The target is a YCII-related domain-containing protein from the Terrabacteria group of bacteria. Its binding site consists of a helical stretch bearing aromatic side chains, the loop that follows, and nearby strand residues.

Target sequence: MAKYAFLFIDDGVDYQGAPTPEQQKVYADIFKWFETNGGRIVDGGAELQPTRTATTIRHPNGKATVMDGPFIEAKESVGGYTIFELPDREAAIALAKTWPGHAVEVRSLVEQRDDQNVPADLARR

Starting binder, a 90-residue miniprotein: SEEPEEVEEEIERVARSMSSKTLQRFLRFVLRMMARMFGLDGLNDLIENFAGDEPIPREELLRHARRAARAMPLENKEKFLRMARSFARR

In silico complex, binder last:
Amino acid sequence: MAKYAFLFIDDGVDYQGAPTPEQQKVYADIFKWFETNGGRIVDGGAELQPTRTATTIRHPNGKATVMDGPFIEAKESVGGYTIFELPDREAAIALAKTWPGHAVEVRSLVEQRDDQNVPADLARR
Amino acid sequence: SEEPEEVEEEIERVARSMSSKTLQRFLRFVLRMMARMFGLDGLNDLIENFAGDEPIPREELLRHARRAARAMPLENKEKFLRMARSFARR
């Protein structure tokens, strides 16, 4: 068993106001998908606001700079995430193929690293 | 004949079959999702109980599940029940 982040990718359209009938159908299909797979969720995650609401902070040379907007300008963006526990990567991909939304990126979570036992001189490199 | 009270009772039975950890995860995730997808503003006070990561006492979790079930229209209670069964299988 391993943990996988499912990063749900939006199509870049800023949907404001009431959902259209087409959007309502996609939302219903998404709800059904979570209903079917809910027992595999270990962290339900969250839905994010559009990238136009984002602020990006960078630390060049230890100084913070603050810029409006997402860290990269792209049509698609992460709109939400959920963490699943699944047997392996193949199971995660198989589950992701059934996602009814626009797209999903699957990434395994970093486990506790044994390199915390690395000698101090190696850890400084 | 699916009476609202019968669906509510089944939700409570399924909630009792979950571990406290699973029940808290279920309530935290599903209440937010259902409130957003179905416009169930009556769940907002309940959702606030799950803002943090602190374990909630089991009896309080069961009370929250009952309150949530009662706050929903019948068709949403049925969806809530199906989601609960999905979480309980794990």
């Amino acid at each position: 068993m391993a943990k996988y982040a499912f990063l749900f990718i939006d199509d870049g359209v800023d949907y404001q106001g009431a959902p259209t009938p087409e959007q309502q159908k996609v939302y219903a299909d998404i709800f059904k998908w979570f209903e079917t797979n809910g027992g595999r969720i270990v962290d339900g995650g969250a839905e994010l606001q559009p990238t136009r609401t984002a602020t990006t902070i960078r630390h060049p040379n230890g100084k913070a700079t603050v810029m409006d907007g997402p860290f990269i300008e792209a049509k698609e963006s992460v709109g939400g995430y959920t963490i699943f526990e699944l047997p392996d990567r193949e199971a995660a991909i198989a589950l992701a193929k059934t996602w009814p939304g626009h797209a999903v990126e699957v990434r395994s979570l970093v486990e506790q690293r044994d390199d915390q036992n690395v000698p101090a001189d190696l850890a400084r490199r | 004949s699916e009476e609202p009270e019968e669906v509510e009772e089944e939700i409570e039975r399924v909630a009792r079959s979950m571990s406290s950890k699973t029940l808290q995860r279920f309530l935290r995730f599903v209440l937010r999702m259902m409130a957003r997808m179905f416009g169930l503003d009556g769940l907002n006070d309940l959702i606030e109980n799950f803002a943090g990561d602190e374990p909630i006492p089991r009896e309080e979790l069961l009370r929250h599940a009952r309150r949530a079930a009662r706050a929903m229209p019948l068709e949403n209670k049925e969806k809530f029940l199906r989601m609960a069964r999905s979480f309980a299988r794990r």

The binder meets the site with its second and fifth helices. These lie against target Phe31, Phe34 and the stretch from Gly38 to Gly44, while binder Arg36 and Arg82 form salt bridges with target Glu47 and Glu35, respectively. All structures and shifts in binding described here are computed predictions, not measurements. Each variant is built on, and compared with, the best design so far, called the incumbent.

## Variant 1: position 83

With asparagine in place of Met83 in the binder's fifth helix, predicted affinity is much lower. The methionine lies against target Phe31, Phe34 and Glu35, whereas the variant cannot be placed reliably on the target. A short, polar amide is probably a poor substitute for a long, nonpolar chain beside two aromatic rings. The starting design remains the incumbent.

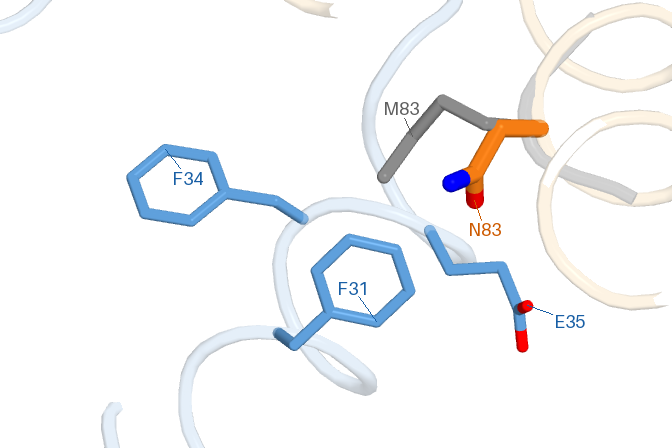
Asparagine (new, orange) in place of Met83 (old, gray), laid onto the earlier design's pose, with target Phe31, Phe34 and Glu35 (blue). Throughout, dashed lines are the polar contacts of just the one model drawn; some don't hold up in repeat predictions, and the text doesn't count them.

## Variant 2: positions 36 and 87

Tryptophan in place of Arg36, together with histidine in place of Phe87, gives lower predicted affinity, and the pair is dropped. Tryptophan cannot reproduce the arginine's salt bridge to target Glu47, and histidine is more polar than the ring that rests on target Gly38. Either could matter, but the variant's position on the target is too uncertain to say.

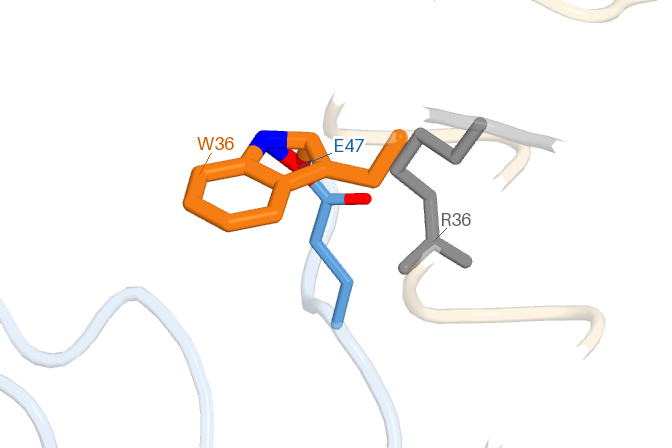
Tryptophan in place of Arg36, with target Glu47.

## Variant 3: position 25

Leucine in place of Arg25, in the second helix, makes predicted affinity much higher. The arginine touches target Val42 and hydrogen bonds to its backbone. Leucine gives up that bond but lies along Ile41, Val42 and Asp43 of the target loop, and binder Arg90 gains a hydrogen bond to the backbone of target Gly39. A compact nonpolar group seems to suit this partly hydrophobic loop better than a flexible, charged one, which is costly to strip of water. This variant becomes the incumbent.

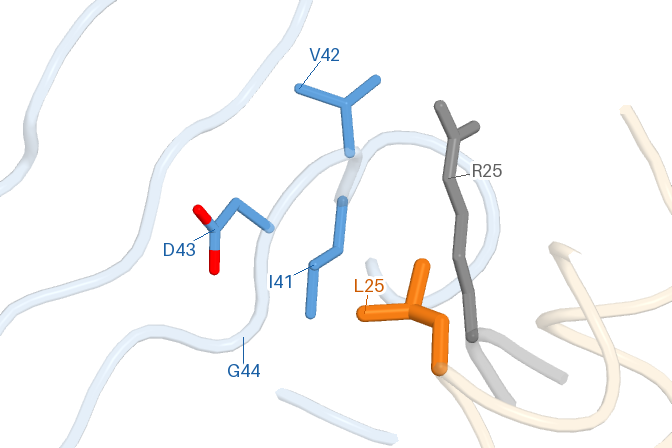
Leucine in place of Arg25, with target Ile41, Val42, Asp43 and Gly44.

## Variant 4: positions 33 and 37

Predicted affinity is higher with leucine in place of both Met33 and Met37. Leu33 keeps the methionine's contacts with target Phe31 and Phe34. Leu37 still touches target Phe31 but trades Ile30 for Tyr27, while a backbone hydrogen bond between binder Ser86 and target Gly39 is lost. Leucine has fewer rotatable bonds than methionine, so it may cover this surface while giving up less freedom. The two changes cannot be credited separately, and both are carried forward.

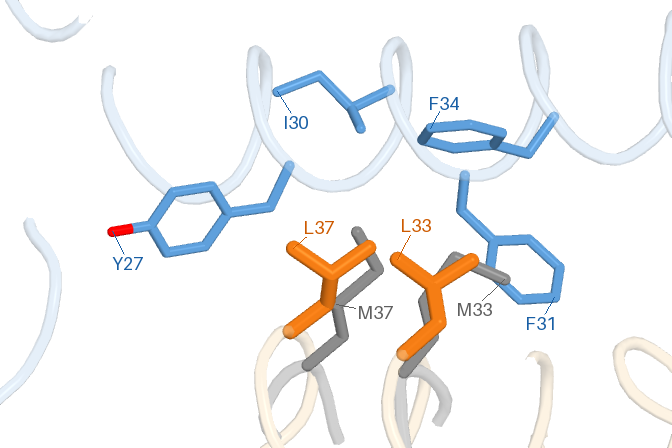
Leucine in place of Met33 and Met37, with target Tyr27, Ile30, Phe31 and Phe34.

## Variant 5: positions 86 and 87

The binder receives proline in place of Ser86 and tryptophan in place of Phe87, and predicted affinity is much lower. Serine hydrogen bonds to the backbone of target Glu35 and Gly38; proline only grazes target Glu35 and Gly39. Tryptophan keeps the contact with target Gly38, hydrogen bonds to its backbone and reaches Ile41, but binder Arg90 loses its own bond to that isoleucine's backbone. Proline, which donates no hydrogen bonds and distorts helices, is a plausible cause, though untested alone. Neither change is kept.

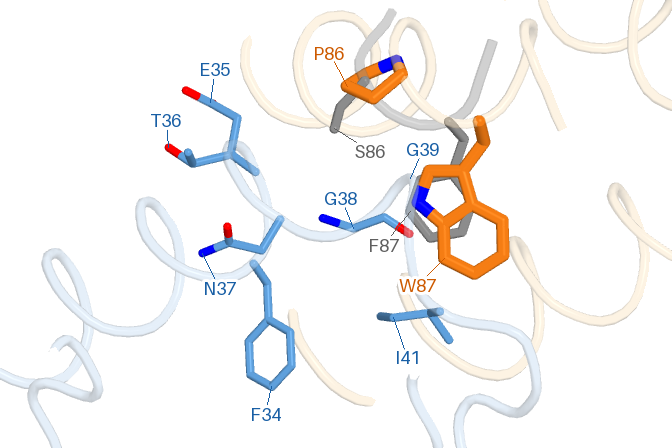
Proline in place of Ser86 and tryptophan in place of Phe87, with target Phe34 through Gly39 and Ile41.

## Variant 6: positions 29, 79, 82 and 90

Valine in place of Phe29, methionine in place of Lys79 and Arg90, and phenylalanine in place of Arg82 together leave predicted affinity much lower. No dependable binding arrangement emerges. Valine is much smaller than the ring spanning target Phe34, Ile41 and Gly44, and the lysine's contact with target Phe31 is also altered. The arginines' replacements can supply neither the salt bridge to target Glu35 nor a side-chain hydrogen bond to the target loop. Added hydrophobicity does not appear to be enough, and the incumbent stands.

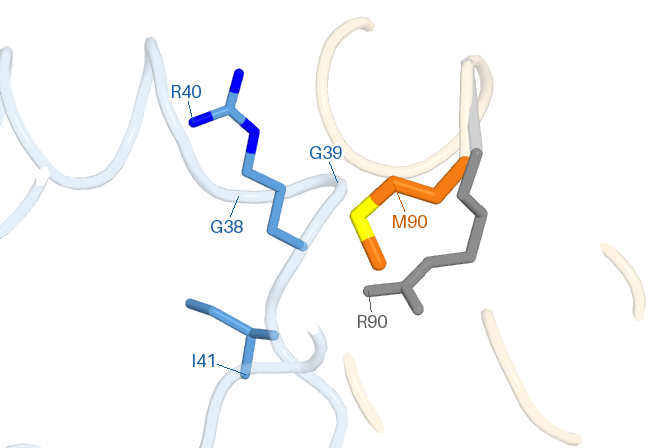
Methionine in place of Arg90, laid onto the earlier design's pose, with target Gly38, Gly39, Arg40 and Ile41.

## Variant 7: positions 37, 79, 82 and 87

This variant has lysine in place of Leu37, proline in place of Lys79, phenylalanine in place of Arg82 and tyrosine in place of Phe87. Its predicted affinity is much lower, and how it sits on the target is unresolved. It introduces a charge where leucine meets target Tyr27 and Phe31, puts proline inside the fifth helix, removes the salt bridge to target Glu35 and adds a hydroxyl to the ring beside target Gly38. Any of these could contribute, and all are discarded.

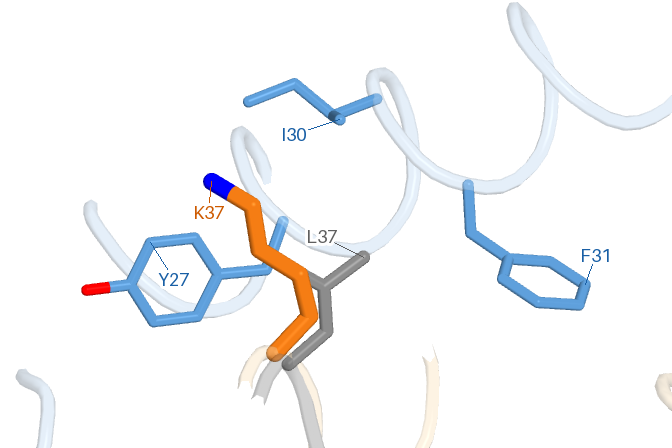
Lysine in place of Leu37, laid onto the earlier design's pose, with target Tyr27, Ile30 and Phe31.

## Variant 8: positions 3, 4, 42 and 72

With serine in place of Glu3, alanine in place of Pro4, valine in place of Gly42 and leucine in place of Met72 in the binder, predicted affinity is higher. None of these positions touches the target steadily, before or after. Elsewhere, binder Val30 gains a contact with target Phe31, and Ser86 recovers its backbone hydrogen bond to target Gly39. The effect is presumably indirect, perhaps through a better-settled fold, but the contacts do not reveal which change is responsible. All four pass into the new incumbent.

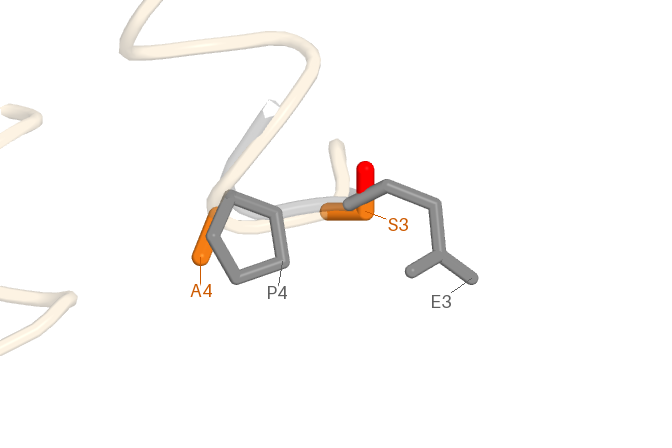
Serine in place of Glu3 and alanine in place of Pro4, with no target residue near enough to draw.

## Variant 9: position 49

Valine in place of Asn49 leaves predicted affinity about the same. Neither side chain, on the binder's third helix, makes lasting contact with the target, so the added nonpolar surface has no partner there. The incumbent is retained.

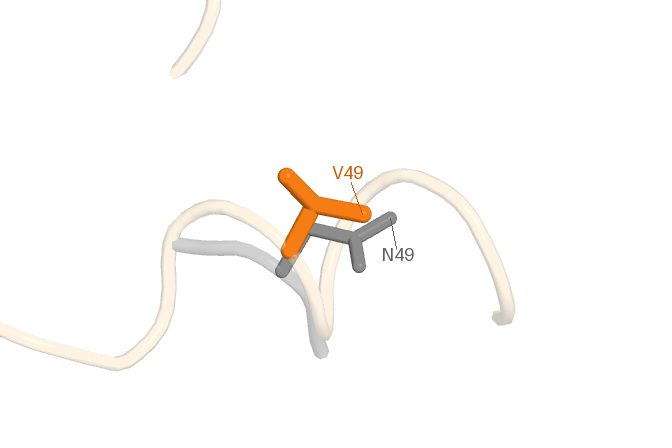
Valine in place of Asn49, with no target residue nearby.

## Variant 10: position 56

Predicted affinity is essentially unchanged by lysine in place of Ile56. This binder loop position stays clear of the target in both forms, which probably explains why a new charge is tolerated. The change is not adopted.

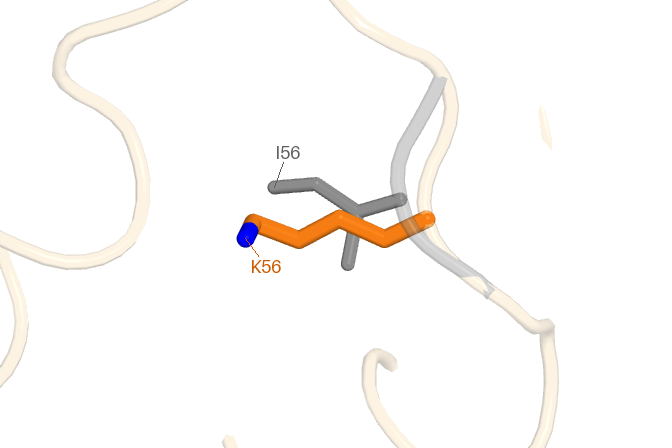
Lysine in place of Ile56, too far from the target for any of its residues to appear.

## Variant 11: positions 29, 37, 79 and 87

Isoleucine in place of Phe29, alanine in place of Leu37 and Lys79, and tyrosine in place of Phe87 make predicted affinity much lower. Ile29 touches only target Gly45, abandoning Phe34, Ile41 and Gly44. Ala37 keeps target Tyr27 but loses Ile30 and Phe31. Ala79 still reaches target Phe31, while Tyr87 merely brushes target Gly38 and Ile41.

Binder Arg32 gains a contact with target Glu47, but binder Val30 leaves target Phe31 and Ser86 loses hydrogen bonds to target Gly38 and Gly39. The smaller side chains probably leave the hydrophobic surface underfilled. The variant is set aside.

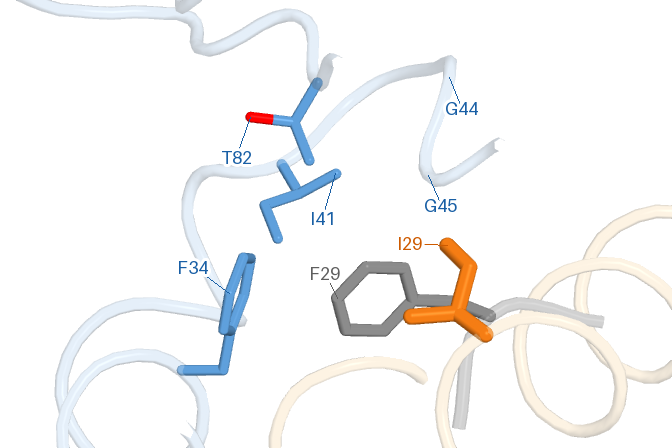
Isoleucine in place of Phe29, with target Phe34, Ile41, Gly44, Gly45 and Thr82.

## Variant 12: positions 21 and 53

With glutamate in place of Lys21 and asparagine in place of Asp53, predicted affinity stays about level. Neither binder position engages the target steadily, and even the charge reversal has little apparent effect. Binder Val30 loses its contact with target Phe31, suggesting that this contact alone counts for little. The incumbent stays.

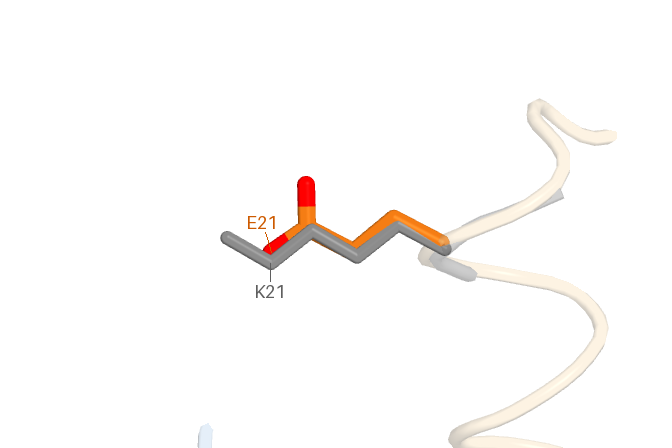
Glutamate in place of Lys21, with no target residue in range.

## Variant 13: positions 25, 29, 37 and 38

The second helix takes glycine in place of Leu25, leucine in place of Phe29 and Phe38, and isoleucine in place of Leu37. Predicted affinity is much lower. Gly25 loses hold of target Val42 and Asp43, Leu29 retains only target Phe34, Ile37 loses target Ile30, and Leu38 no longer reaches target Phe31. Binder Val30 and Arg36 also lose close contact with target Phe31 and Glu47, respectively. Size and shape evidently matter even among nonpolar residues, and glycine may loosen the helix as well. None of the changes is retained.

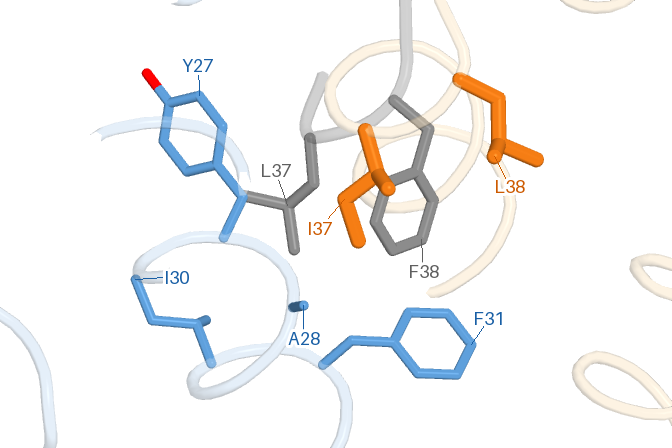
Isoleucine in place of Leu37 and leucine in place of Phe38, with target Tyr27, Ala28, Ile30 and Phe31.

## Variant 14: positions 25, 79, 83 and 87

Phenylalanine in place of Leu25, methionine in place of Lys79 and Phe87, and leucine in place of Met83 give much lower predicted affinity. Phe25 covers more of the target loop, from Ile41 to Gly44, and Met79 keeps target Phe31. However, Leu83 loses target Phe34, Met87 loses target Ile41, and binder Arg90 loses its hydrogen bond to the Ile41 backbone. Losses around the fifth helix may outweigh the wider coverage, or the larger ring may itself fit poorly. The incumbent is kept.

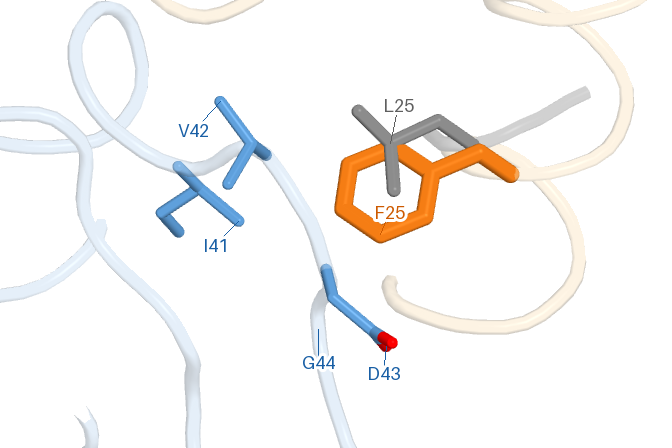
Phenylalanine in place of Leu25, with target Ile41, Val42, Asp43 and Gly44.

## Variant 15: position 2

Methionine in place of Glu2 has no clear effect on predicted affinity. The residue lies at the binder's amino terminus, where neither side chain holds a contact with the target. Glutamate stays.

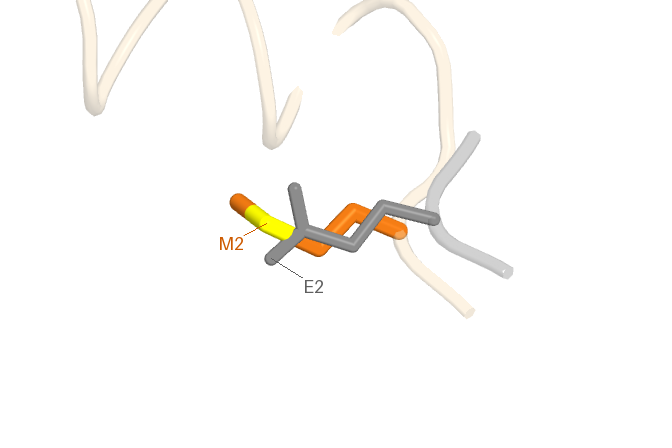
Methionine in place of Glu2, with no target residue close enough to show.

## Variant 16: positions 29 and 90

Predicted affinity is much lower with histidine in place of Phe29 and lysine in place of Arg90. Histidine keeps target Phe34 and Gly44, even hydrogen bonding to the glycine's backbone, but loses Ile41. Lysine still touches target Gly39 and bonds to the Ile41 backbone, yet lacks the arginine's bond to Gly38. Binder Val30 also leaves target Phe31. A polar ring may be costly to bury here, and lysine bridges backbone carbonyls less readily than arginine's broad guanidinium group. Their shares cannot be separated, and both are rejected.

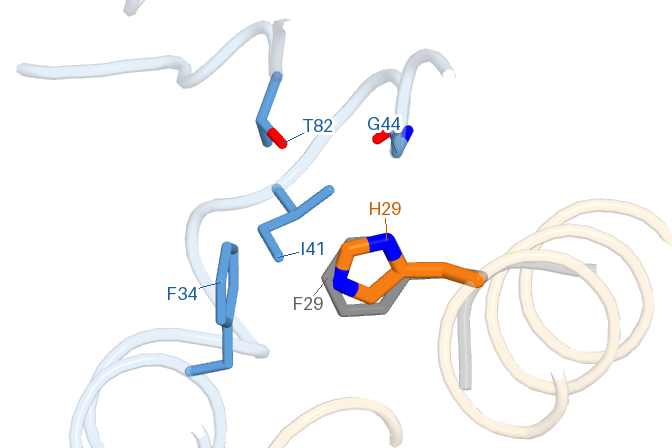
Histidine in place of Phe29, with target Phe34, Ile41, Gly44 and Thr82.

## Variant 17: positions 53 and 89

Asparagine in place of Asp53, now with glutamine in place of Arg89, leaves predicted affinity much as it was. Neither position makes steady target contact in either form. Although Arg89 is next to Arg90 in the binder, it appears to share none of its neighbor's role. The incumbent is unchanged.

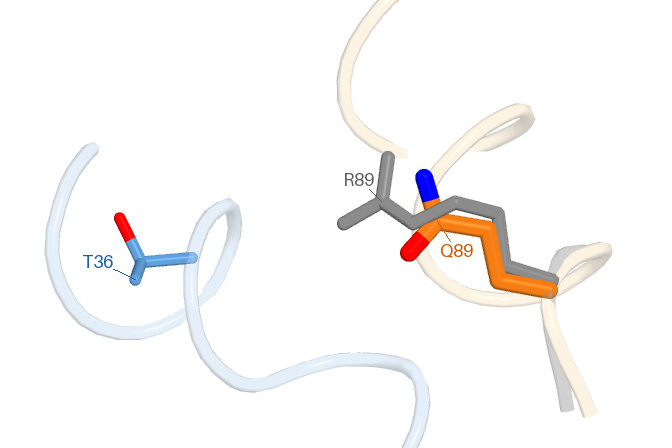
Glutamine in place of Arg89, with target Thr36.

## Variant 18: position 33

With serine in place of Leu33, predicted affinity is much lower. Leucine spans target Phe31 and Phe34, whereas serine reaches only Phe31. The small hydroxyl side chain probably leaves a gap beside the rings. Since methionine also touches both, the position seems to need nonpolar bulk. Leucine is kept.

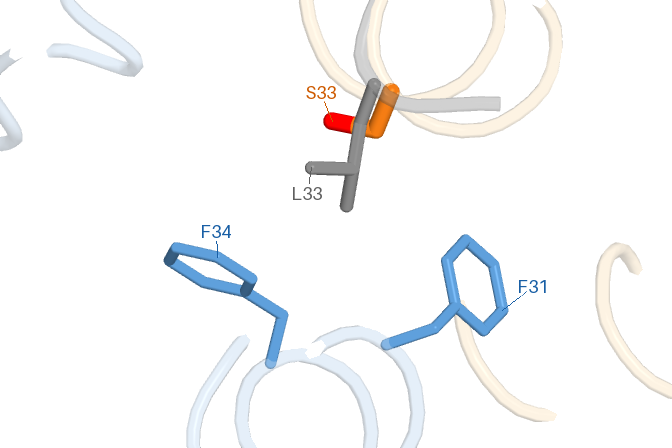
Serine in place of Leu33, with target Phe31 and Phe34.

## The resulting design

The best design overall is variant 8: SESAEEVEEEIERVARSMSSKTLQLFLRFVLRLMARLFGLDVLNDLIENFAGDEPIPREELLRHARRAARALPLENKEKFLRMARSFARR

It carries Leu25, Leu33 and Leu37 at the interface, with Ser3, Ala4, Val42 and Leu72 away from it. Its predicted affinity is much higher than that of the starting binder, and its interface is modelled with confidence.

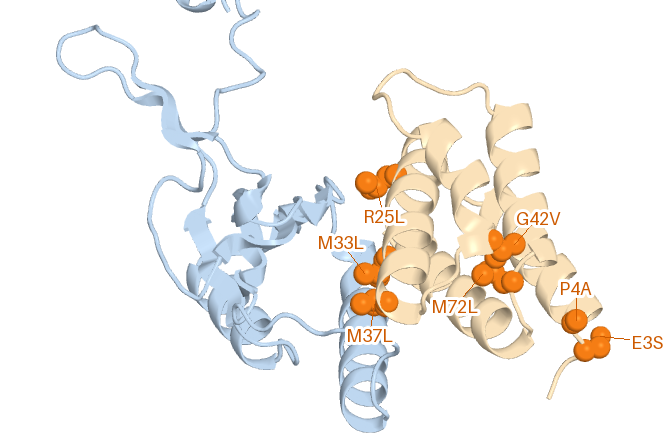
The final complex, with the target pale blue, the binder pale orange and side chains that differ from the start as orange spheres.

## What the target asks of a binder

The predictions favor sizable nonpolar side chains over target Phe31 and Phe34. Binder Leu33 and Met83 each touch both rings, and a small polar residue at either position is enough to make predicted affinity much lower. Binder Leu37 extends this cover to target Tyr27 and Ile30, while binder Val30, Met34, Phe38 and Lys79 surround Phe31.

Along the target loop, the predictions favor leucine over arginine at binder position 25. They also support phenylalanine at 29 and 87, although every replacement there comes with other changes. The same caution applies to the polar rim, where the favored design keeps Arg36 and Arg82 paired with target Glu47 and Glu35, and Ser86 and Arg90 hydrogen bonded to the target backbone around Gly38.

The changes to avoid, on these predictions, are those that shrink the nonpolar core or make it polar, and probably those that put proline in the fifth helix or remove the rim's polar bonds. Positions away from the target mostly make little difference, though together they can sometimes raise predicted affinity indirectly.